The surface this nanobody covered was a stretch of beta sheet and the loops beside it, on a bacterial thiamine-binding protein domain-containing protein. Valines and a leucine lay among charged side chains on the strands, and one loop presented a proline and a phenylalanine.

Target sequence: MGLLSRPQTGGLRGNRTVVNTCRVEFVIEPFSDGQPGAHVLAGISAIEAQGLMVAMGPFGSVVEGPTEAVSDAISSMVKSAMADGANRVLVEVTTAP

Starting nanobody: EVQLVESGGGLVQPGGSLRLSCAASGRTSNTFGMGWYRQAPGKGRELVAGIFPSLGHTGYADSVKGRFTISRDNAKNTLYLQMNSLRPEDTAVYYCAFELLDRALRQLTLTTYWGQGTLVTVSS

Predicted complex (target, then binder):
Amino acid sequence: MGLLSRPQTGGLRGNRTVVNTCRVEFVIEPFSDGQPGAHVLAGISAIEAQGLMVAMGPFGSVVEGPTEAVSDAISSMVKSAMADGANRVLVEVTTAP
Amino acid sequence: EVQLVESGGGLVQPGGSLRLSCAASGRTSNTFGMGWYRQAPGKGRELVAGIFPSLGHTGYADSVKGRFTISRDNAKNTLYLQMNSLRPEDTAVYYCAFELLDRALRQLTLTTYWGQGTLVTVSS
């Protein structure tokens, strides 16, 4: 494996160059009193389990990363948030600057 | 830096109405979200209503849906909360907040700016 006979498969082009990256802004509803509710925490945790860092604020959250990884993480986030009581998840995916 | 000044709080009877205003000054580009939180005595601060410009969405806490309306006047850089059919449980200090998405030193961050709060009391 360290023989480099198998390429890195992360962002497809992540070995020595900038990989294709995206930014996802998202909101998980309903809004909770005082603290993020179970549905919000479930969604955030699903993204973090994929190894991504979430910038979490009082209104919503943002994640950036390689497009393949972020896409997989958002799929997991939606599943987990809905399973724990989310009734709406809004996302916007854009190219990262 | 962003500075926020709330106004419009006061004493009102149940069933009444108030309109809160939040004037924003300073840099407000890259705003991820803007909205209103409230905090009743002895309770945590809760999100009441928010506008999310990039998502094109306006969201409300279930407890205020149908009674409260958040809006923005872009020309005046002012956020409003129209509160109708007020109830005693709406009594709280209401806080305006703007959340900006920034990149500094290649790190993505959300920075929240808060106003000082305006008291709303709903009582007979």
């Amino acid at each position: 494996m360290g023989l480099l006979s198998r390429p890195q498969t992360g962002g497809l082009r992540g070995n020595r160059t900038v990989v294709n990256t995206c930014r996802v802004e998202f909101v998980i509803e309903p809004f909770s009193d005082g603290q993020p509710g179970a549905h919000v925490l479930a969604g955030i945790s699903a993204i973090e389990a994929q190894g991504l860092m979430v910038a979490m604020g009082p209104f919503g959250s943002v994640v950036e990363g390689p497009t393949e990884a972020v896409s997989d993480a958002i799929s997991s986030m939606v599943k987990s948030a809905m399973a724990d009581g989310a009734n709406r998840v809004l996302v916007e995916v854009t190219t990262a600057p | 830096e962003v500075q926020l000044v709330e106004s419009g709080g006061g004493l009102v009877q149940p069933g009444g109405s108030l309109r809160l205003s939040c004037a924003a000054s300073g840099r407000t580009s890259n705003t991820f979200g803007m909205g209103w939180y409230r905090q009743a005595p002895g309770k945590g601060r809760e999100l009441v209503a928010g506008i999310f410009p990039s998502l094109g969405h306006t969201g409300y806490a279930d407890s205020v849906k149908g009674r409260f309306t958040i809006s923005r006047d872009n020309a005046k850089n002012t956020l409003y909360l129209q509160m109708n059919s007020l109830r005693p449980e709406d009594t709280a200090v209401y806080y305006c907040a703007f959340e900006l998405l920034d990149r500094a030193l290649r790190q993505l961050t959300l920075t929240t700016y808060w106003g000082q709060g305006t008291l709303v009391t709903v009582s007979s």

Residues are numbered sequentially along each chain, without an antibody numbering scheme. All structures and outcomes here were computed, and none was measured in an experiment.

In the starting model, the target's P58–F59 loop met the binder's framework (Y37, L47) and all three of its binding loops, the CDRs. CDR2 also reached the target's V27, E29 and L90, while CDR3 lay across V62 and formed a salt bridge with E64. Each step made one or two mutations in the template, the best design up to that point, and was judged against it.

## Step 1: Position 32

Changing F to Y at position 32, in CDR1, left predicted binding about the same. The phenylalanine had rested against the target's E25, F59, G60, S61 and V62. Tyrosine kept E25 and V62 and hydrogen-bonded to the S61 backbone, but the binder's L55 and L101 lost some contacts. The gain and the losses may have cancelled, and the template stayed.

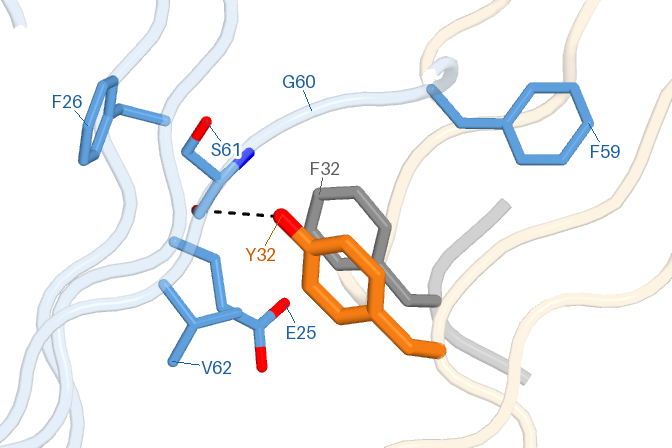
F to Y at position 32 near target E25, S61 and V62, with the old side chain gray, the new one orange and target residues blue. Each close-up shows one of several predicted models, with close polar atoms joined by dashes; the text goes by what most predictions agree on, which may be fewer bonds.

## Step 2: Positions 54 and 108

S to G at position 54 and L to I at position 108 together ranked level with the template and were not kept. In CDR2, serine and glycine alike only grazed the target's E25 and E92. In CDR3, isoleucine held leucine's contacts with target V62 and E64 and added A55, a modest change between similar hydrophobic side chains.

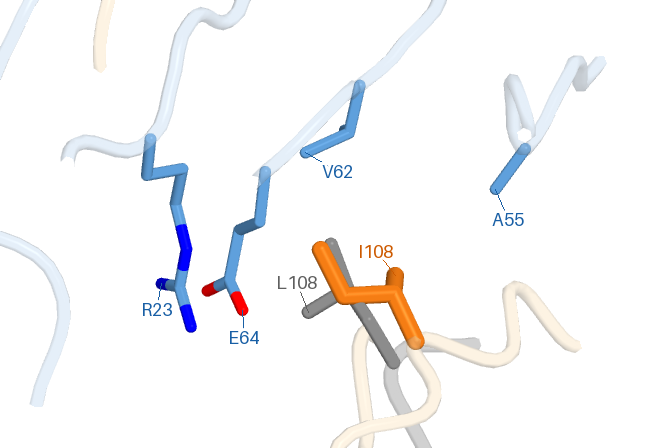
L to I at position 108, with target A55, V62 and E64.

## Step 3: Positions 54 and 110

Next came S to F at position 54 with L to I at position 110, and the predicted effect was neutral. The new ring reached the target's E25, V27 and E92, while I110 in CDR3 traded target V62 for G57. Elsewhere, the binder's Y37 lost its hydrogen bond to the target's P58 backbone. Contact had shifted with no net benefit, so the template stood.

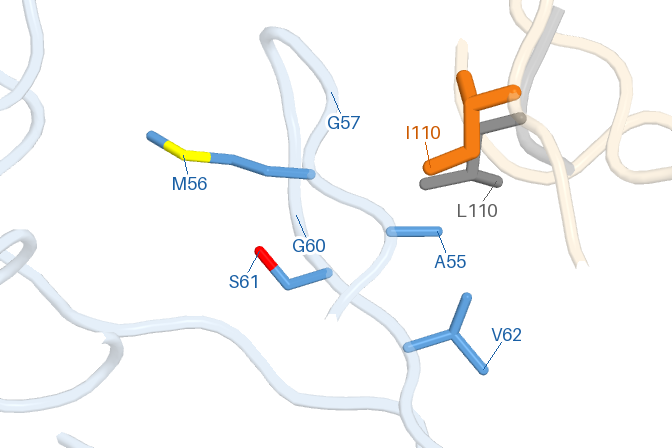
L to I at position 110, with target A55, M56, G57 and V62.

## Step 4: Positions 59 and 112

With G to N at position 59 and T to S at position 112, the modelled interface held steady. Asparagine in CDR2 settled against the target's F31, which glycine had hardly reached. Serine in CDR3, lacking threonine's methyl group, gave up most of the contact with target P58. Neither mutation was retained.

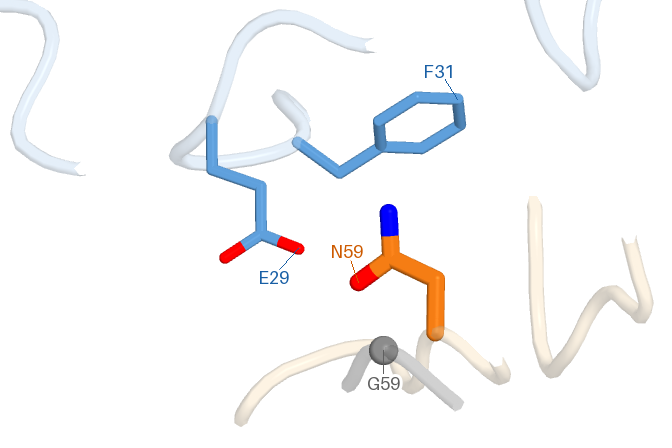
G to N at position 59, with target E29 and F31.

## Step 5: Position 32

The mutation F to D at position 32 ranked worse and was dropped. The variant could not be placed reliably on the target, so its contacts are unknown. Aspartate probably suited the site poorly because it removed a broad ring from the target's G60–V62 stretch and brought a negative charge near target E25.

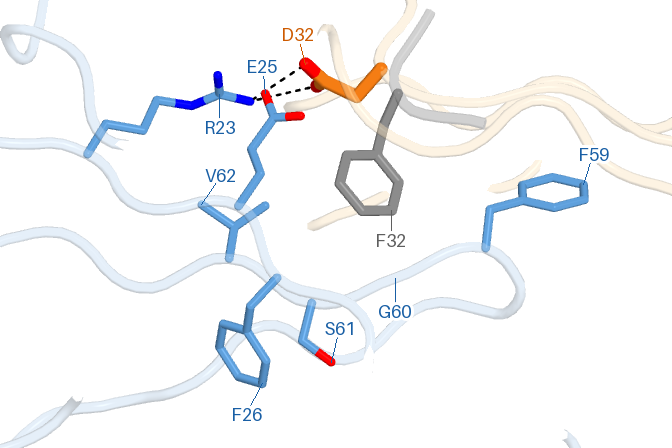
F to D at position 32, with target E25, G60, S61 and V62.

## Step 6: Position 97

Predicted binding was essentially unchanged by A to G at position 97. The alanine's methyl group, at the base of CDR3, had touched the target's F59. Glycine left little of that contact, but the binder's W114 now met the ring, perhaps compensating. The template kept its alanine.

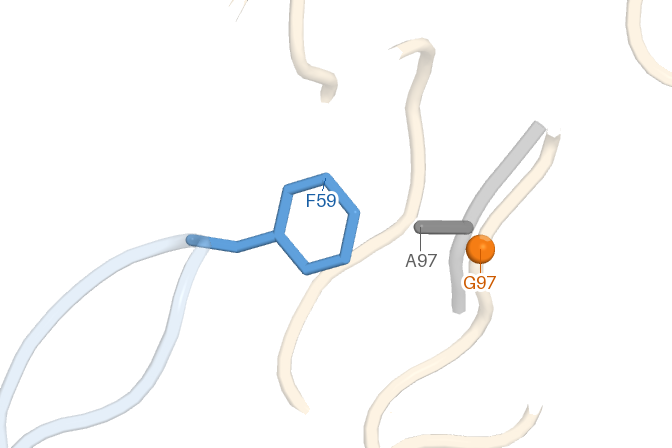
A to G at position 97, with target F59.

## Step 7: Positions 35 and 57

Combining G to K at position 35 with H to L at position 57 made predicted binding far weaker, and the pair was discarded. No dependable binding arrangement emerged. The binder's G35 had sat just beside target F59, where a long, charged lysine might not fit. Its H57 had touched target L90 and hydrogen-bonded to E29, a bond leucine cannot make. Either mutation, or both, could have been responsible.

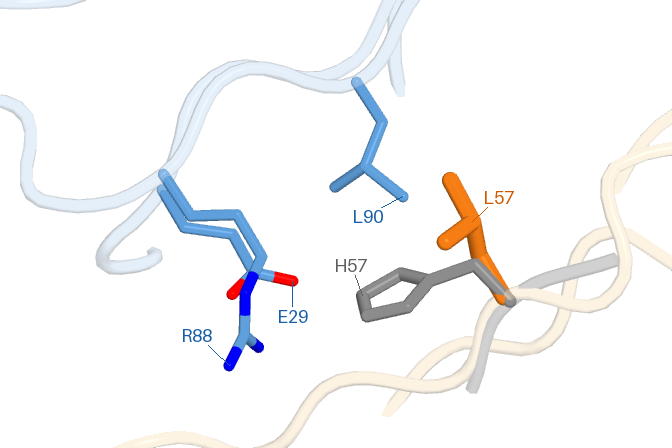
H to L at position 57, laid onto the earlier design's pose, with target E29, R88 and L90.

## Step 8: Position 106

R to G at position 106 had a positive predicted effect, and the variant became the template. Neither residue made lasting contact with the target, so the contacts do not explain the result. Glycine may have let CDR3 adopt a more favorable bend, but that is conjecture.

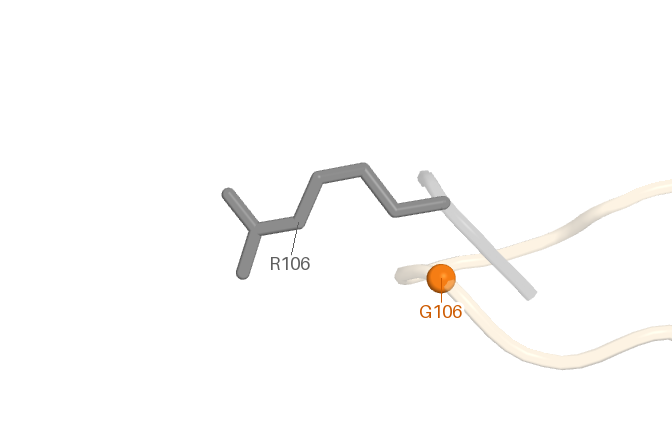
R to G at position 106, with no target residue close enough to draw.

## Step 9: Position 99

The modelled interface deteriorated with E to W at position 99, in CDR3. Glutamate had lain along the target's G57, P58 and F59, whereas tryptophan met only P58. The binder's F32 and Y37 also lost touch with F59, and Y37 lost its hydrogen bond to P58. The bulky ring seems to have disturbed the fit around this loop, and the mutation was set aside.

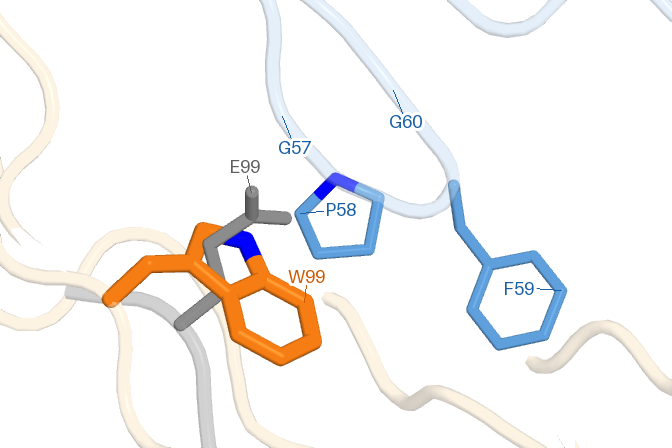
E to W at position 99, with target G57, P58 and F59.

## Step 10: Positions 33 and 34

A variant carrying G to I at position 33 and M to Y at position 34 was predicted to bind worse and went no further. Both original CDR1 residues had only skimmed the target's F59. Isoleucine pressed against F59 and G60, while tyrosine found no consistent partner. The binder's F32 and A97 lost F59, and Y37 lost its bond to P58, suggesting that added bulk displaced existing contacts.

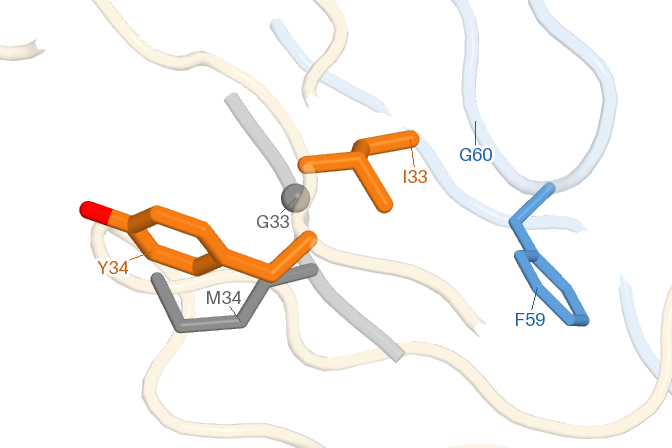
G to I at position 33 and M to Y at position 34, with target F59 and G60.

## Step 11: Positions 52 and 99

F to L at position 52, paired with E to W at position 99, ranked better, and both entered the template. In CDR2, phenylalanine had touched the target's V27, F31 and F59, and leucine kept only F59. Tryptophan now lay against both P58 and F59, a good chemical match for its flat ring. The binder's L47 gained target P58 and its S54 hydrogen-bonded to E92, although F32 and Y37 suffered the same losses as in step 9.

Since tryptophan alone had ranked worse, the leucine made the difference, perhaps by leaving room around F59 for the larger ring. Leucine was never tried without it.

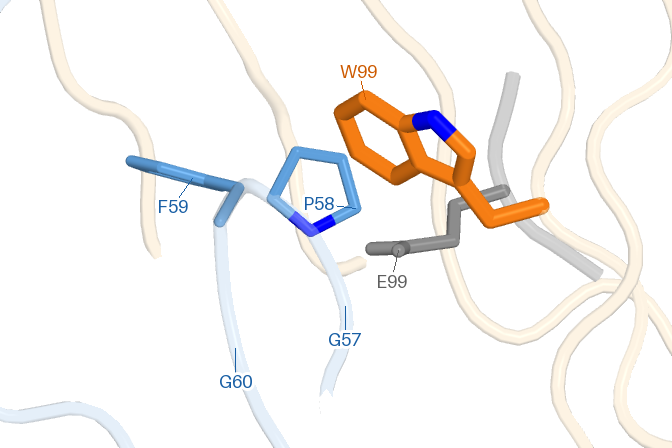
E to W at position 99, with target P58, F59 and G60.

## Step 12: Positions 57 and 101

After H to F at position 57 and L to I at position 101, predicted binding was far stronger, and both were carried forward. Phenylalanine gave up histidine's hydrogen bond to target E29 but still lay against that residue, along with V27, F59 and L90. This largely nonpolar patch plausibly suited a more hydrophobic ring. Isoleucine in CDR3 kept leucine's contacts with target R23 and V62.

Elsewhere, the binder's N30 gained a hydrogen bond to R23, and its R103 was no longer close to that like charge. The backbone of binder D62 bonded to target D33, though this brought those acidic side chains together. The gain cannot be assigned to either mutation alone.

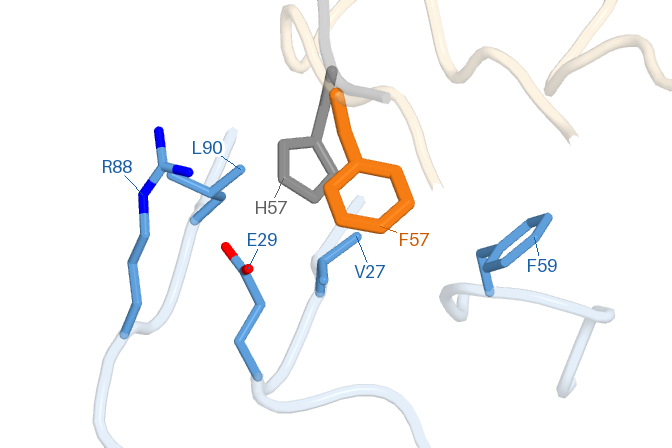
H to F at position 57, with target V27, E29, F59 and L90.

## Step 13: Position 101

The predicted effect of I to Q at position 101 was negative, so isoleucine stayed. Glutamine hydrogen-bonded to the target's R23 but lost the contact with V62, and the binder's N30 lost its own bond to R23. In effect, one hydrogen bond replaced another while a hydrophobic contact disappeared, which probably accounts for the decline.

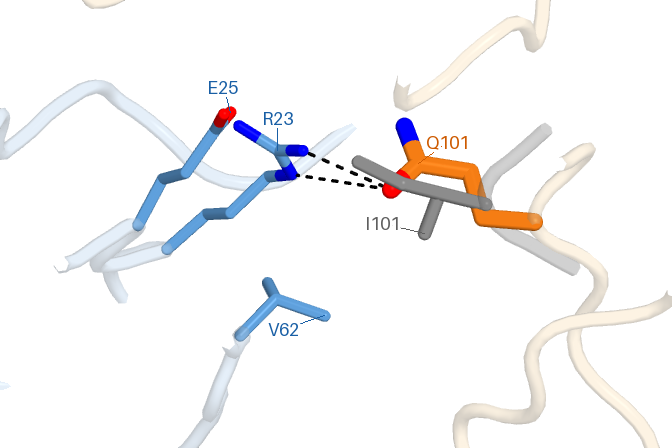
I to Q at position 101, with target R23, E25 and V62.

## Step 14: Position 108

L to A at position 108 made no real difference to predicted binding and was not adopted. Leucine had covered the target's A55, V62, V63 and E64, while alanine reached only E64. As in step 2, the position tolerated a change, suggesting that its contacts contributed little.

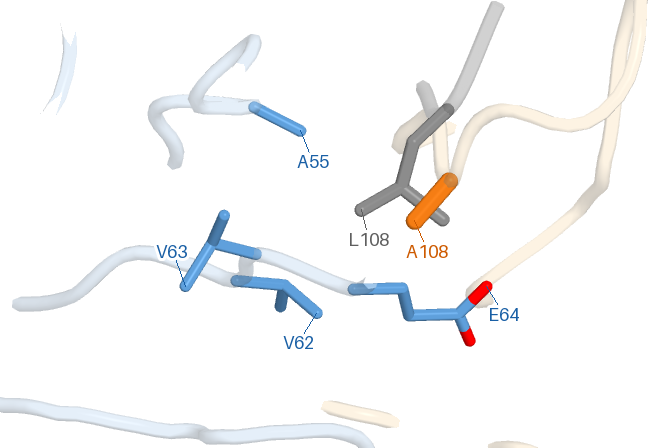
L to A at position 108, with target A55, V62, V63 and E64.

## Step 15: Positions 50 and 101

G to H at position 50 and I to F at position 101 ranked far worse, leaving the template in place. Histidine in CDR2 pushed up against the target's F59, which glycine had scarcely touched, and the binder's F57 and L47 lost F59 and P58 respectively. Phenylalanine kept target R23 and V62 and added E25, but the bond from binder N30 to R23 vanished. Crowding at either site could explain the result.

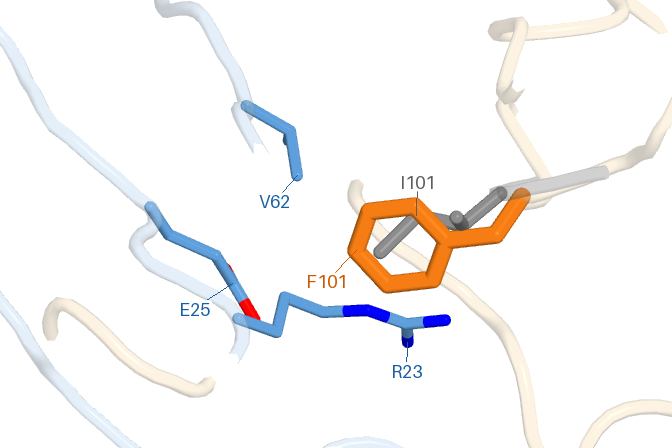
I to F at position 101, with target R23, E25 and V62.

## Step 16: Positions 52 and 103

The modelled interface deteriorated sharply with L to M at position 52 and R to L at position 103, and neither was kept. Methionine extended beyond the target's F59 to V27 and G60. Leucine in CDR3 lost arginine's salt bridge with target E64 and found nothing in its place, while binder D62 parted from target D33. The missing salt bridge is a plausible cause, but it was not tested separately.

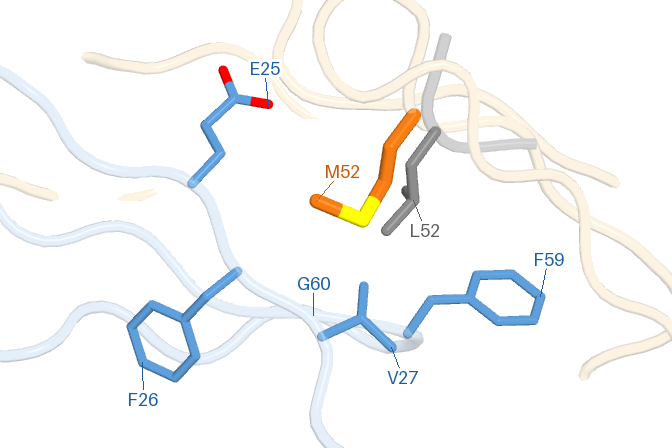
L to M at position 52, with target V27, F59 and G60.

## Step 17: Position 54

S to A at position 54 ranked on a par with the template, which kept its serine. Both residues only brushed the target's E25 and E92. Together with the earlier glycine and phenylalanine variants, this suggested a permissive position.

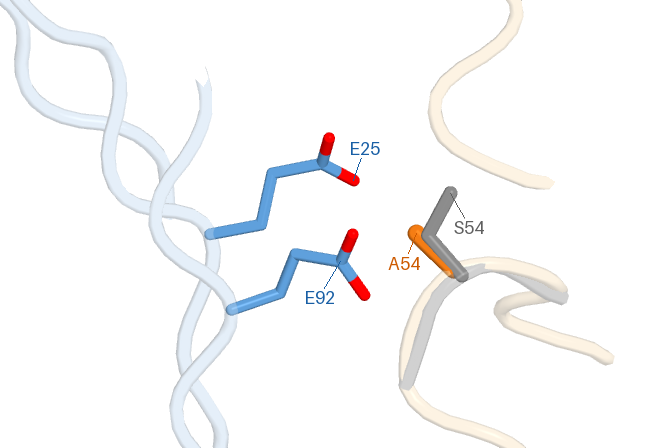
S to A at position 54, with target E25 and E92.

## Step 18: Position 32

F to Y at position 32, made in the current template, was predicted to bind worse and was not kept. Tyrosine still met the target's E25, G60 and V62 and hydrogen-bonded to the backbone of G60 and S61, while binder D62 lost some contact with target D33. The contacts do not clearly explain the decline. The same mutation had been neutral in step 1, so its effect apparently depended on the surrounding sequence.

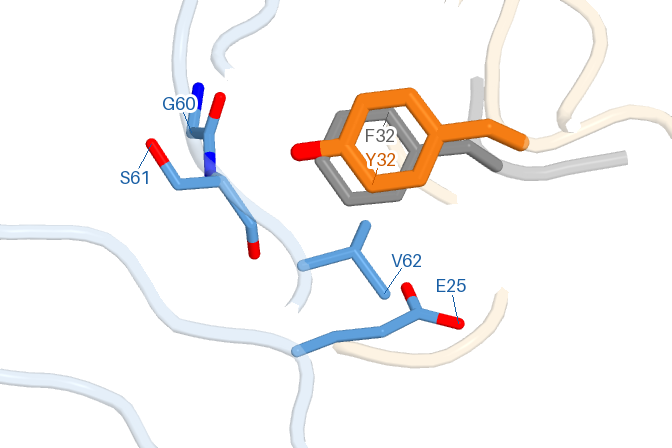
F to Y at position 32, with target E25, G60, S61 and V62.

## The resulting design

The best design overall came from step 12. It ranked far better than the start and had a confidently predicted interface. It carried F to L at position 52, H to F at position 57, E to W at position 99, L to I at position 101 and R to G at position 106.

Final nanobody: EVQLVESGGGLVQPGGSLRLSCAASGRTSNTFGMGWYRQAPGKGRELVAGILPSLGFTGYADSVKGRFTISRDNAKNTLYLQMNSLRPEDTAVYYCAFWLIDRALGQLTLTTYWGQGTLVTVSS

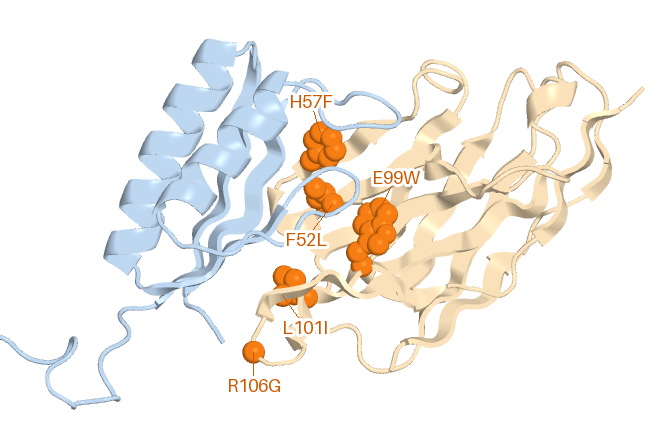
The final complex, with the target pale blue, the binder pale orange and the side chains that differ from the start as orange spheres.

## What this target wants

The predictions favor a close-fitting hydrophobic cradle for the target's P58 and F59, built here from the binder's L47, L52, F57 and W99. Tryptophan at 99 was favored only alongside leucine at 52. Nearby glycines at binder positions 33, 35 and 50 look best left small, since every variant that enlarged one ranked worse, though each carried a second mutation.

Along the strands, the predictions favor phenylalanine at binder position 32 over the target's G60–V62, and an aliphatic residue at 101 against R23 and V62. The top-ranked design also placed an aromatic ring at 57 over target V27 and L90, with N30 bonding to target R23 and R103 pairing with E64. Glycine was preferred to arginine at binder position 106, while 54 and 108 were forgiving.

The changes to avoid, by these predictions, are an acid at 32, crowding around the target's F59, and probably the loss of the positive charge at 103. New hydrogen bonds from tyrosine at 32 or glutamine at 101 never outranked the nonpolar side chains they replaced.